# Antibody Fv swaps against a MucB/RseB protein

The target is the MucB/RseB C-terminal domain-containing protein from the Pseudomonas syringae group.

Target sequence: MAWHSDWLPPGFEVSSSSVRKDPATQSSVTRLMYGDGLAQFSVFVEVVKGASSSDIRTQLGPTVAVSRRLTTPQGDMMVTVVGEGPMGTAERIALSMRNDETPVKK

Starting Fv, numbered sequentially along each chain: VH: EVKLVESGGGLVKPGGSLKLSCAASGFNLRLSAMSWVRQTPEKRLEWVVSIFPGGVTHYLDSVKGRFTVSRDNARNILYLQMTSLRSEDTAMYFCARSKVETLRSKDPFDVWGAGTSVTVSS VL: DVLMTQTPLSLPVSLGDQASISCRSSQTLLNDDGDNRLDWFLQKPGQSPKLLIYKASNRASGVPDRFSGSGSGTDFTLKISRVEAEDLGVYYCFQTKGYPLTFGGGTKLEIK

Structure prediction before any mutation:
């Protein structure tokens, strides 16, 4: 399974990708790092827990966070984008997340 | 109703450990930016740590390596594990939530608990 | 670190007076998005802090219009046009431009 963003800001590339099992839930959490050498955004993809999952935006200090619910063939997933940068960038990355079962490539 | 309730404070000797809890109700802790802020006996306010959705954290330098923020999303509880406590850590500890917006981002602390007292004394 | 300096430390007033509290930062709080990353809090006796003003000039929900914030860059002011008894307490400015997030030292508004 290969999660990726269909859109990134100019100069941004994936710098890391990993999958971990959450020991409490036994579900997979995918972590991606996107950056251009100066700015970075972390992306987390995990199984939705609970019935309610509204899109959420928050900011504290220089850090923005956006959480968005996505429907997939495996069920509902929560995508969270966190980084130091514009809220609009985090929102667009979150909206552009895809999982298309192709190998991890651009 | 949105509410935060801290607990776990107490008297501890220098070098000791203490784990604070912040029980949240009325919102999902998992999707929120949460912070610990402390107030010294001299009434100075000091930001200590923030934790963001996905587990991203930022700490005050003087507490890095000694304090660990975490949360139990299933129980909706935020924790602050404190170790190697010093007299300068004596304070009232508040947990606070950054305001959540659906249209525009707001970043001030909009919900605070009443605090829990930590005293580090020999 | 961004140093936040509040003046005065104590501000004695009579009820009905205008009050003015200053906050200065060691670095500009004006962000690239055009917002000043400065908030004001009031802590009433025996209570936790409560947000009054965010982004230098915007009143938080439920805050009376006698409170106003102004300033940009490194100089900021909180004004209370007509002080009421419920306004007494300690006022703190708070910067969110950069880590560590830092508070001013506080200004105690008290009866003359």

All structures and binding effects here are computed, not measured.

## Design 1

Q: What do heavy-chain P53E + G54W + F109M and light-chain Y99L do?

A: They are predicted to weaken binding, so the starting Fv remains the parent. Heavy-chain W54 spreads over target V29, F44, E46 and T80, but the pose shifts. Heavy-chain 53 leaves target A65, heavy-chain 109 leaves target L60, and light-chain 99 loses its hydrogen bond to target T63. The added bulk may displace the Fv.

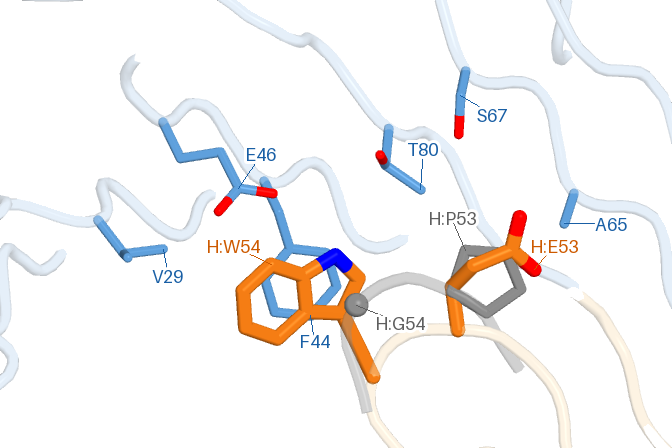
Heavy-chain P53E + G54W near target V29, F44, E46 and T80, with old side chains gray, new ones orange and target residues blue. The close-ups each come from a single predicted structure, whose polar contacts are dashed; only those that persist from model to model count as bonds in the text.

## Design 2

Q: How does heavy-chain L31F + H58Y fare?

A: The pair is predicted to strengthen binding and becomes the parent. In CDR-H1, residue 31 trades target I56 for M78, whose flexible, sulfur-bearing side chain suits an aromatic ring. In CDR-H2, where histidine only grazes the target, Y58 hydrogen-bonds to target T63 and rests against T63 and E84. Either swap could be responsible.

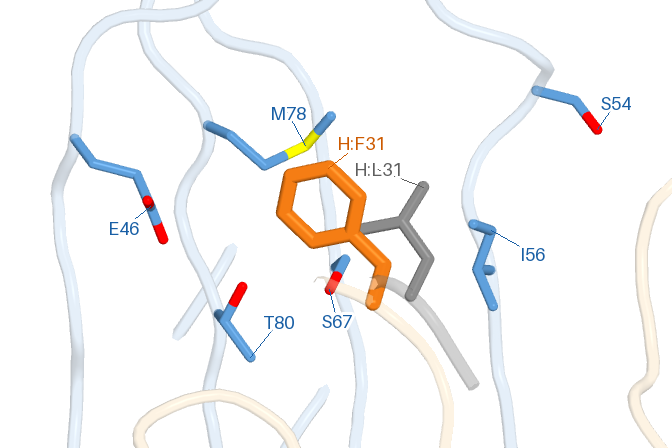
Heavy-chain L31F near target I56, S67 and M78.

## Design 3

Q: What follows from heavy-chain F31L + Y58R?

A: Binding is predicted to weaken, and the parent stays. Heavy-chain 31 returns from target M78 to I56. Heavy-chain R58 forms a salt bridge with target E84 but gives up T63. That charge pair apparently cannot make up for removing both aromatic rings.

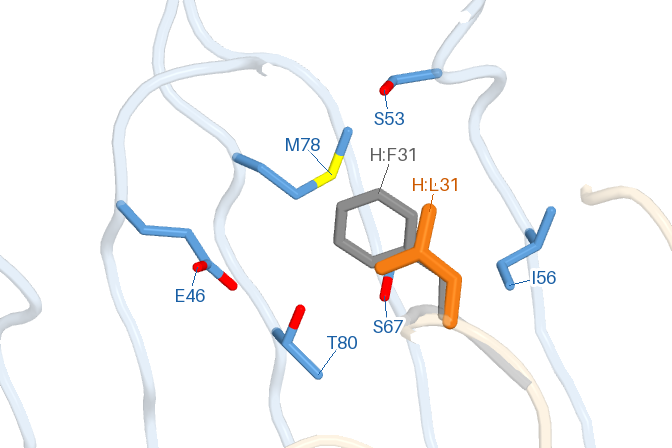
Heavy-chain F31L near target I56, S67 and M78.

## Design 4

Q: What about light-chain D35E + T96S?

A: These swaps are predicted to weaken binding and are dropped. Light-chain 35 has no lasting target contact in either form, and light-chain 96 only brushes target G61 and P62. Elsewhere, heavy-chain E101 loses its salt bridge to target R57, but contacts at the swapped positions do not explain the result.

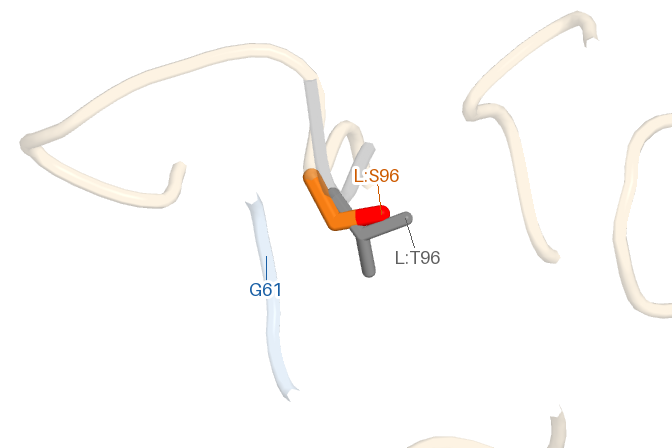
Light-chain T96S beside target G61.

## Design 5

Q: What happens with heavy-chain A33E + V56I?

A: Binding is predicted to weaken sharply, so neither is kept. In the parent, heavy-chain A33 sits against target L60, and heavy-chain V56 against target F44 and V82. The Fv now adopts a different pose, with its E33 pairing with target R20 and its I56 lying along target S27, V29 and E46 to V48. A charge beside nonpolar target L60 plausibly disfavors the old arrangement.

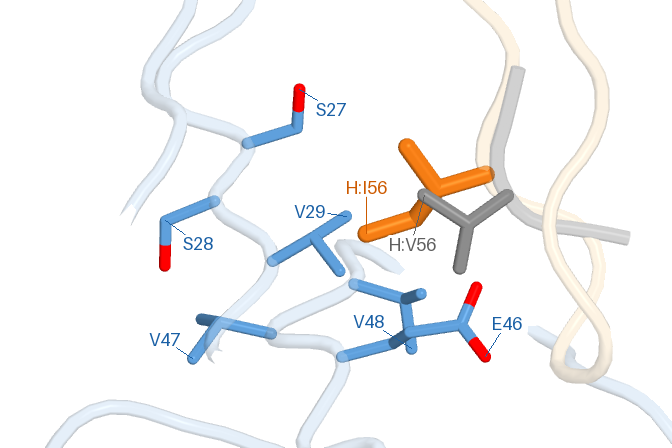
Heavy-chain V56I near target S27, V29 and E46, with the old binder laid onto the new pose.

## Design 6

Q: How do heavy-chain K99G + T102N + R104D and light-chain Y99F affect binding?

A: They are predicted to strengthen it, and all carry forward. In CDR-H3, N102 takes over from E101 in pairing backbones with target R57, while G99 loses a hydrogen bond to target T58. Light-chain F99 stays against target P62 but lacks the tyrosine's hydrogen bonds. Heavy-chain D104 makes no stable contact, though a less positive loop may suit target R57. No swap is isolated here.

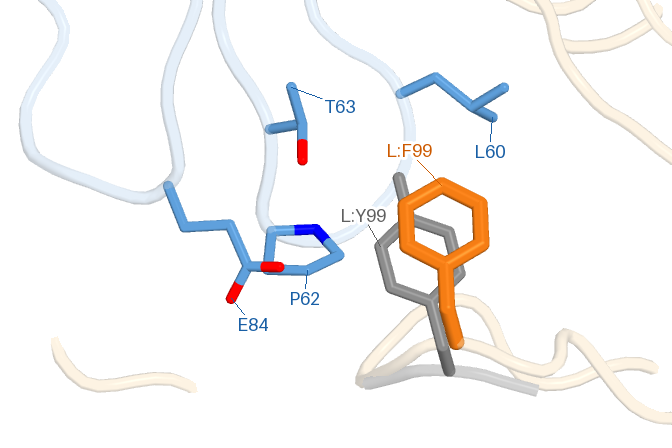
Light-chain Y99F near target L60, P62 and T63.

## Design 7

Q: What is the effect of heavy-chain F52L + G99W?

A: This design is predicted to weaken binding, and the parent stands. Heavy-chain L52 keeps target L60 and T63 but no longer reaches V82. Heavy-chain W99, despite its size, only skims target T58. The pose shifts, parting heavy-chain A33 from target L60. Lost nonpolar cover or poorly accommodated bulk could each contribute.

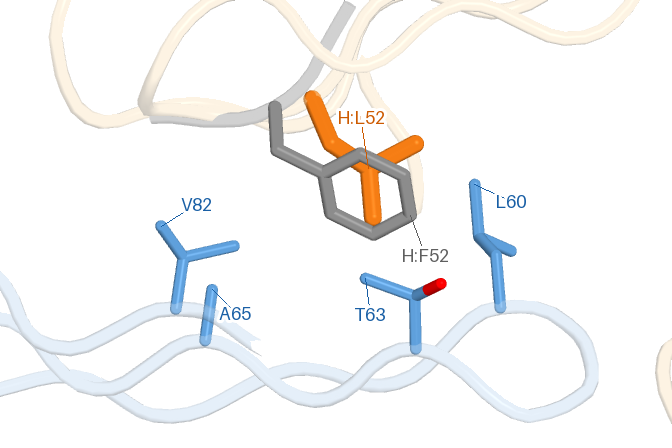
Heavy-chain F52L among target L60, T63, A65 and V82.

## Design 8

Q: Where do heavy-chain F109T and light-chain G98A lead?

A: Binding is predicted to strengthen, giving a new parent. Heavy-chain 109 lets go of target L60, and light-chain 98 remains marginal, brushing target G61 instead of P62. The pose shifts, however: heavy-chain R30 gains a salt bridge to target D22, and heavy-chain F31 meets target E46 and makes a backbone hydrogen bond to target S67. The benefit is therefore probably indirect.

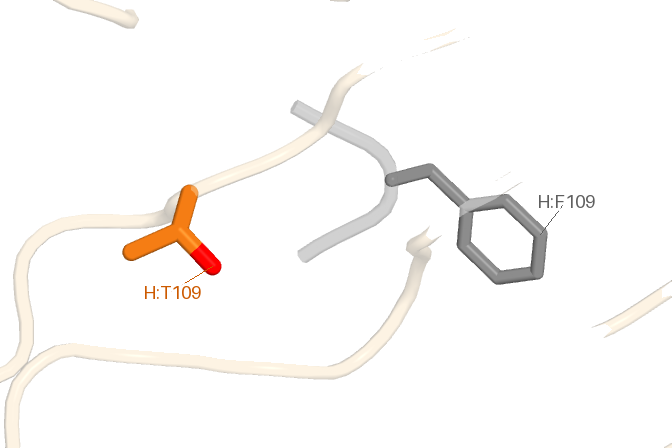
Heavy-chain F109T, with the old binder laid onto the new pose and no target residue close enough to draw.

## Design 9

Q: What comes of heavy-chain R30E + V100I + E101Y with light-chain N31L?

A: The set is predicted to weaken binding greatly and is discarded. Heavy-chain 30 loses its salt bridges to target D22 and E46; the glutamate finds target K49 but sits near the like-charged E46. Heavy-chain Y101 keeps the backbone bond to target R57 without the salt bridge. Contacts at the other swapped positions are unchanged, suggesting that poorer charge matching is the main cost.

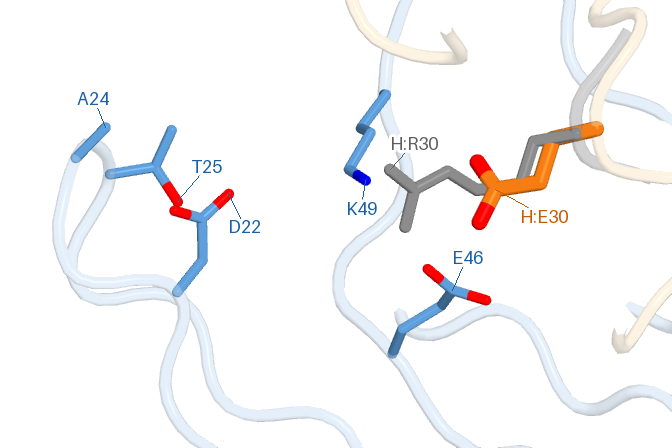
Heavy-chain R30E near target D22, E46 and K49.

## Design 10

Q: How does light-chain R37Q + L101W compare with the parent?

A: Predicted binding is much weaker, so the parent remains. Light-chain Q37 still engages target Q59, light-chain W101 still covers target L60, and both now reach target G61. Meanwhile, heavy-chain Y58 loses its hydrogen bond to target E84, and heavy-chain V100 and L103 leave target T58 and V66, respectively. The local gains may come at the heavy chain's expense.

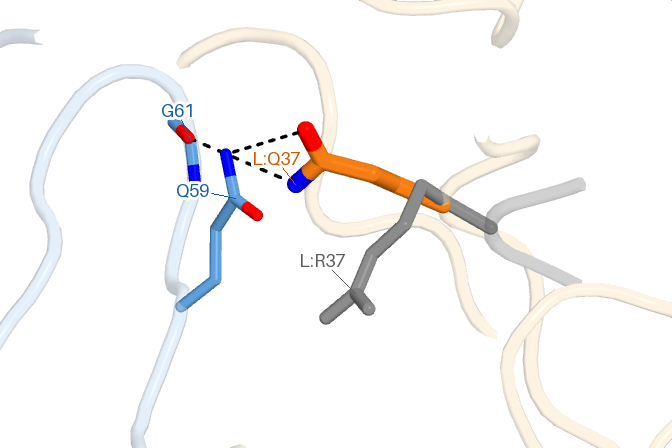
Light-chain R37Q beside target Q59 and G61.

## Design 11

Q: What does heavy-chain Y58R + S98D do?

A: It is predicted to weaken binding and is not retained. Heavy-chain R58 again bridges to target E84 while abandoning T63, as in design 3. Heavy-chain D98 presses a carboxylate against target L60, which offers no compensation for shedding water. Both changes may be costly.

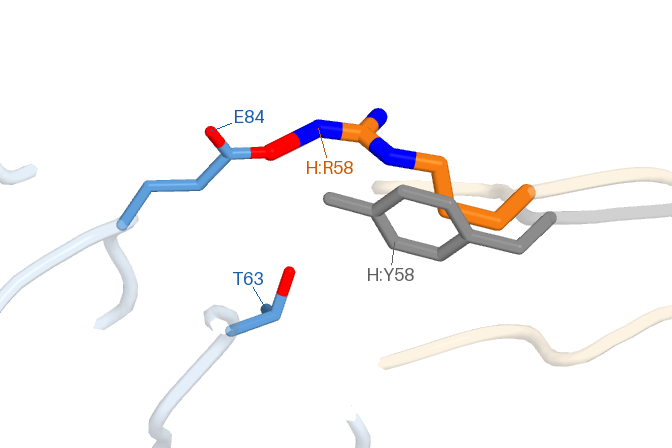
Heavy-chain Y58R beside target T63 and E84.

## Design 12

Q: How does binding respond to heavy-chain P53W + E101Q?

A: It is predicted to weaken markedly, leaving the parent in place. Compact heavy-chain P53 fits against target A65 and T80; tryptophan leaves A65 and extends to target V29, F44 and E46. Heavy-chain Q101 still hydrogen-bonds to target R57 but cannot form a salt bridge. The broader contact seemingly fails to repay losing the charge, proline's shaping of the loop, or both.

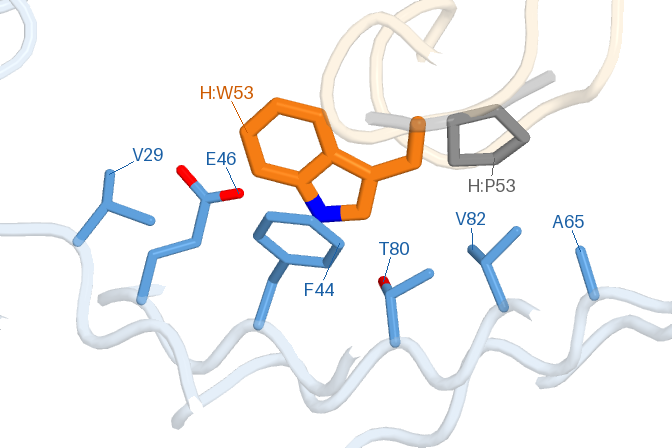
Heavy-chain P53W among target V29, F44, E46, A65 and T80.

## Design 13

Q: What results from heavy-chain N28H + E101D?

A: The pair is predicted to weaken binding substantially and is set aside. Heavy-chain H28 gains a hydrogen bond to the target K49 backbone. Heavy-chain D101 retains its charge and backbone pairing with target R57, yet loses the salt bridge, perhaps because aspartate is shorter. Nearby, heavy-chain V100 leaves target T58, and heavy-chain L103 loses its backbone bond to target D55.

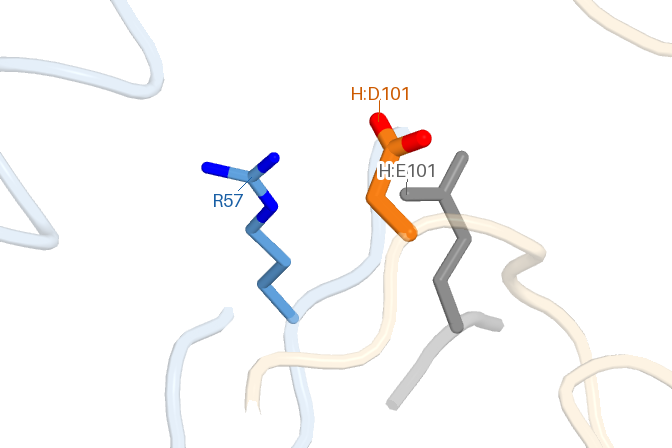
Heavy-chain E101D beside target R57.

## Design 14

Q: How does light-chain D33W + F99H perform?

A: Much weaker binding is predicted, and the parent is kept. Light-chain W33 finds target G85 and P86. Light-chain H99 holds only target P62, whereas phenylalanine spans L60 to P62, and CDR-H3 loses contacts with target D55, I56 and T58. A smaller, more polar ring may suit this nonpolar turn less well.

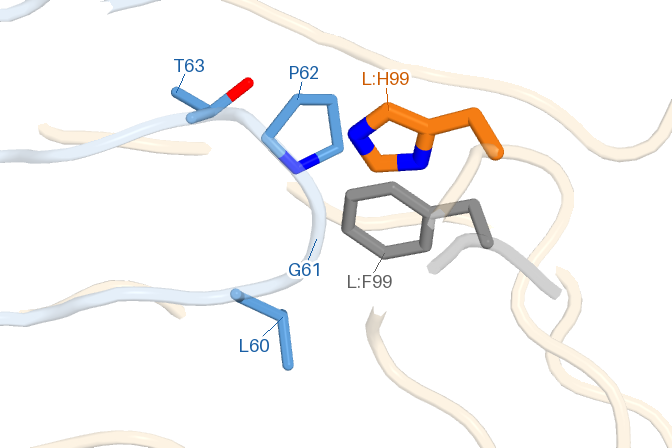
Light-chain F99H near target L60, G61, P62 and T63.

## Design 15

Q: What about heavy-chain P53A + L103R + K106D with light-chain T96L?

A: Together they are predicted to weaken binding severely, and none is adopted. Heavy-chain L103 nestles among target D55, I56, R57, V66 and E91. Arginine there bridges to target E91, but loses the backbone bond to D55 and approaches the positive R57. Heavy-chain A53 and D106 make little or no contact, light-chain 96 leaves target L60, and heavy-chain E101 loses its salt bridge. The cost cannot be assigned to one swap.

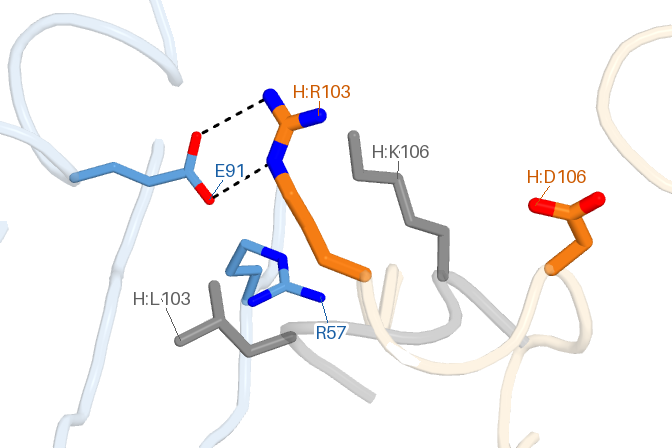
Heavy-chain L103R + K106D near target R57 and E91, with the old binder laid onto the new pose.

## Design 16

Q: What happens with heavy-chain Y58D + E101Q?

A: Binding is predicted to weaken steeply, so the parent is unchanged. Heavy-chain D58 loses the hydrogen bonds to target T63 and E84, possibly because it is short and repelled by E84. Heavy-chain Q101 now only grazes target R57, lacking both the salt bridge and the backbone pairing.

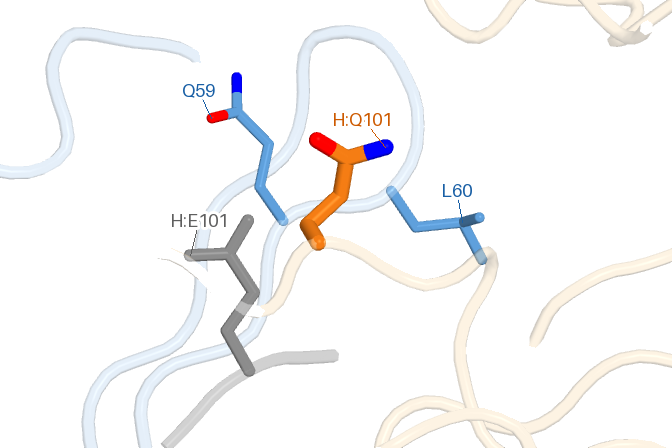
Heavy-chain E101Q near target Q59 and L60, with the old binder laid onto the new pose.

## The overall best

Design 8 is the best, with predicted binding far stronger than the starting Fv's and a confidently modelled interface. It carries heavy-chain L31F + H58Y + K99G + T102N + R104D + F109T and light-chain G98A + Y99F.

Final sequence: VH: EVKLVESGGGLVKPGGSLKLSCAASGFNLRFSAMSWVRQTPEKRLEWVVSIFPGGVTYYLDSVKGRFTVSRDNARNILYLQMTSLRSEDTAMYFCARSGVENLDSKDPTDVWGAGTSVTVSS VL: DVLMTQTPLSLPVSLGDQASISCRSSQTLLNDDGDNRLDWFLQKPGQSPKLLIYKASNRASGVPDRFSGSGSGTDFTLKISRVEAEDLGVYYCFQTKAFPLTFGGGTKLEIK

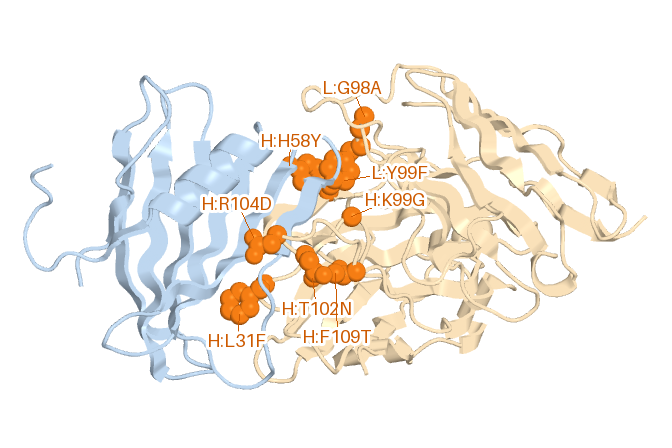
The final complex, with the target pale blue, the binder pale orange and side chains that differ from the start as orange spheres.

## What this target wants

The predictions favor a CDR-H3 that pairs backbones with target D55, R57 and Q59, through heavy-chain L103, E101 and G99. Glutamate at heavy-chain 101 appears to offer the charge and reach for target R57, while nonpolar heavy-chain V100 and L103 cover target I56.

Around target L60 to P62, they favor nonpolar side chains at heavy-chain F52 and light-chain F99 and L101, with light-chain R37 and T96 bonding to the target backbone. They also favor heavy-chain arginine at 30 for target D22 and E46, phenylalanine at 31 for target M78, proline at 53 for target A65 and T80, and tyrosine at 58 for target T63 and E84.

They disfavor acids beside target L60, E46 or E84, replacing heavy-chain E101, and added tryptophans, even where these make new contacts. Because every design combines swaps, these single-position preferences remain inferences.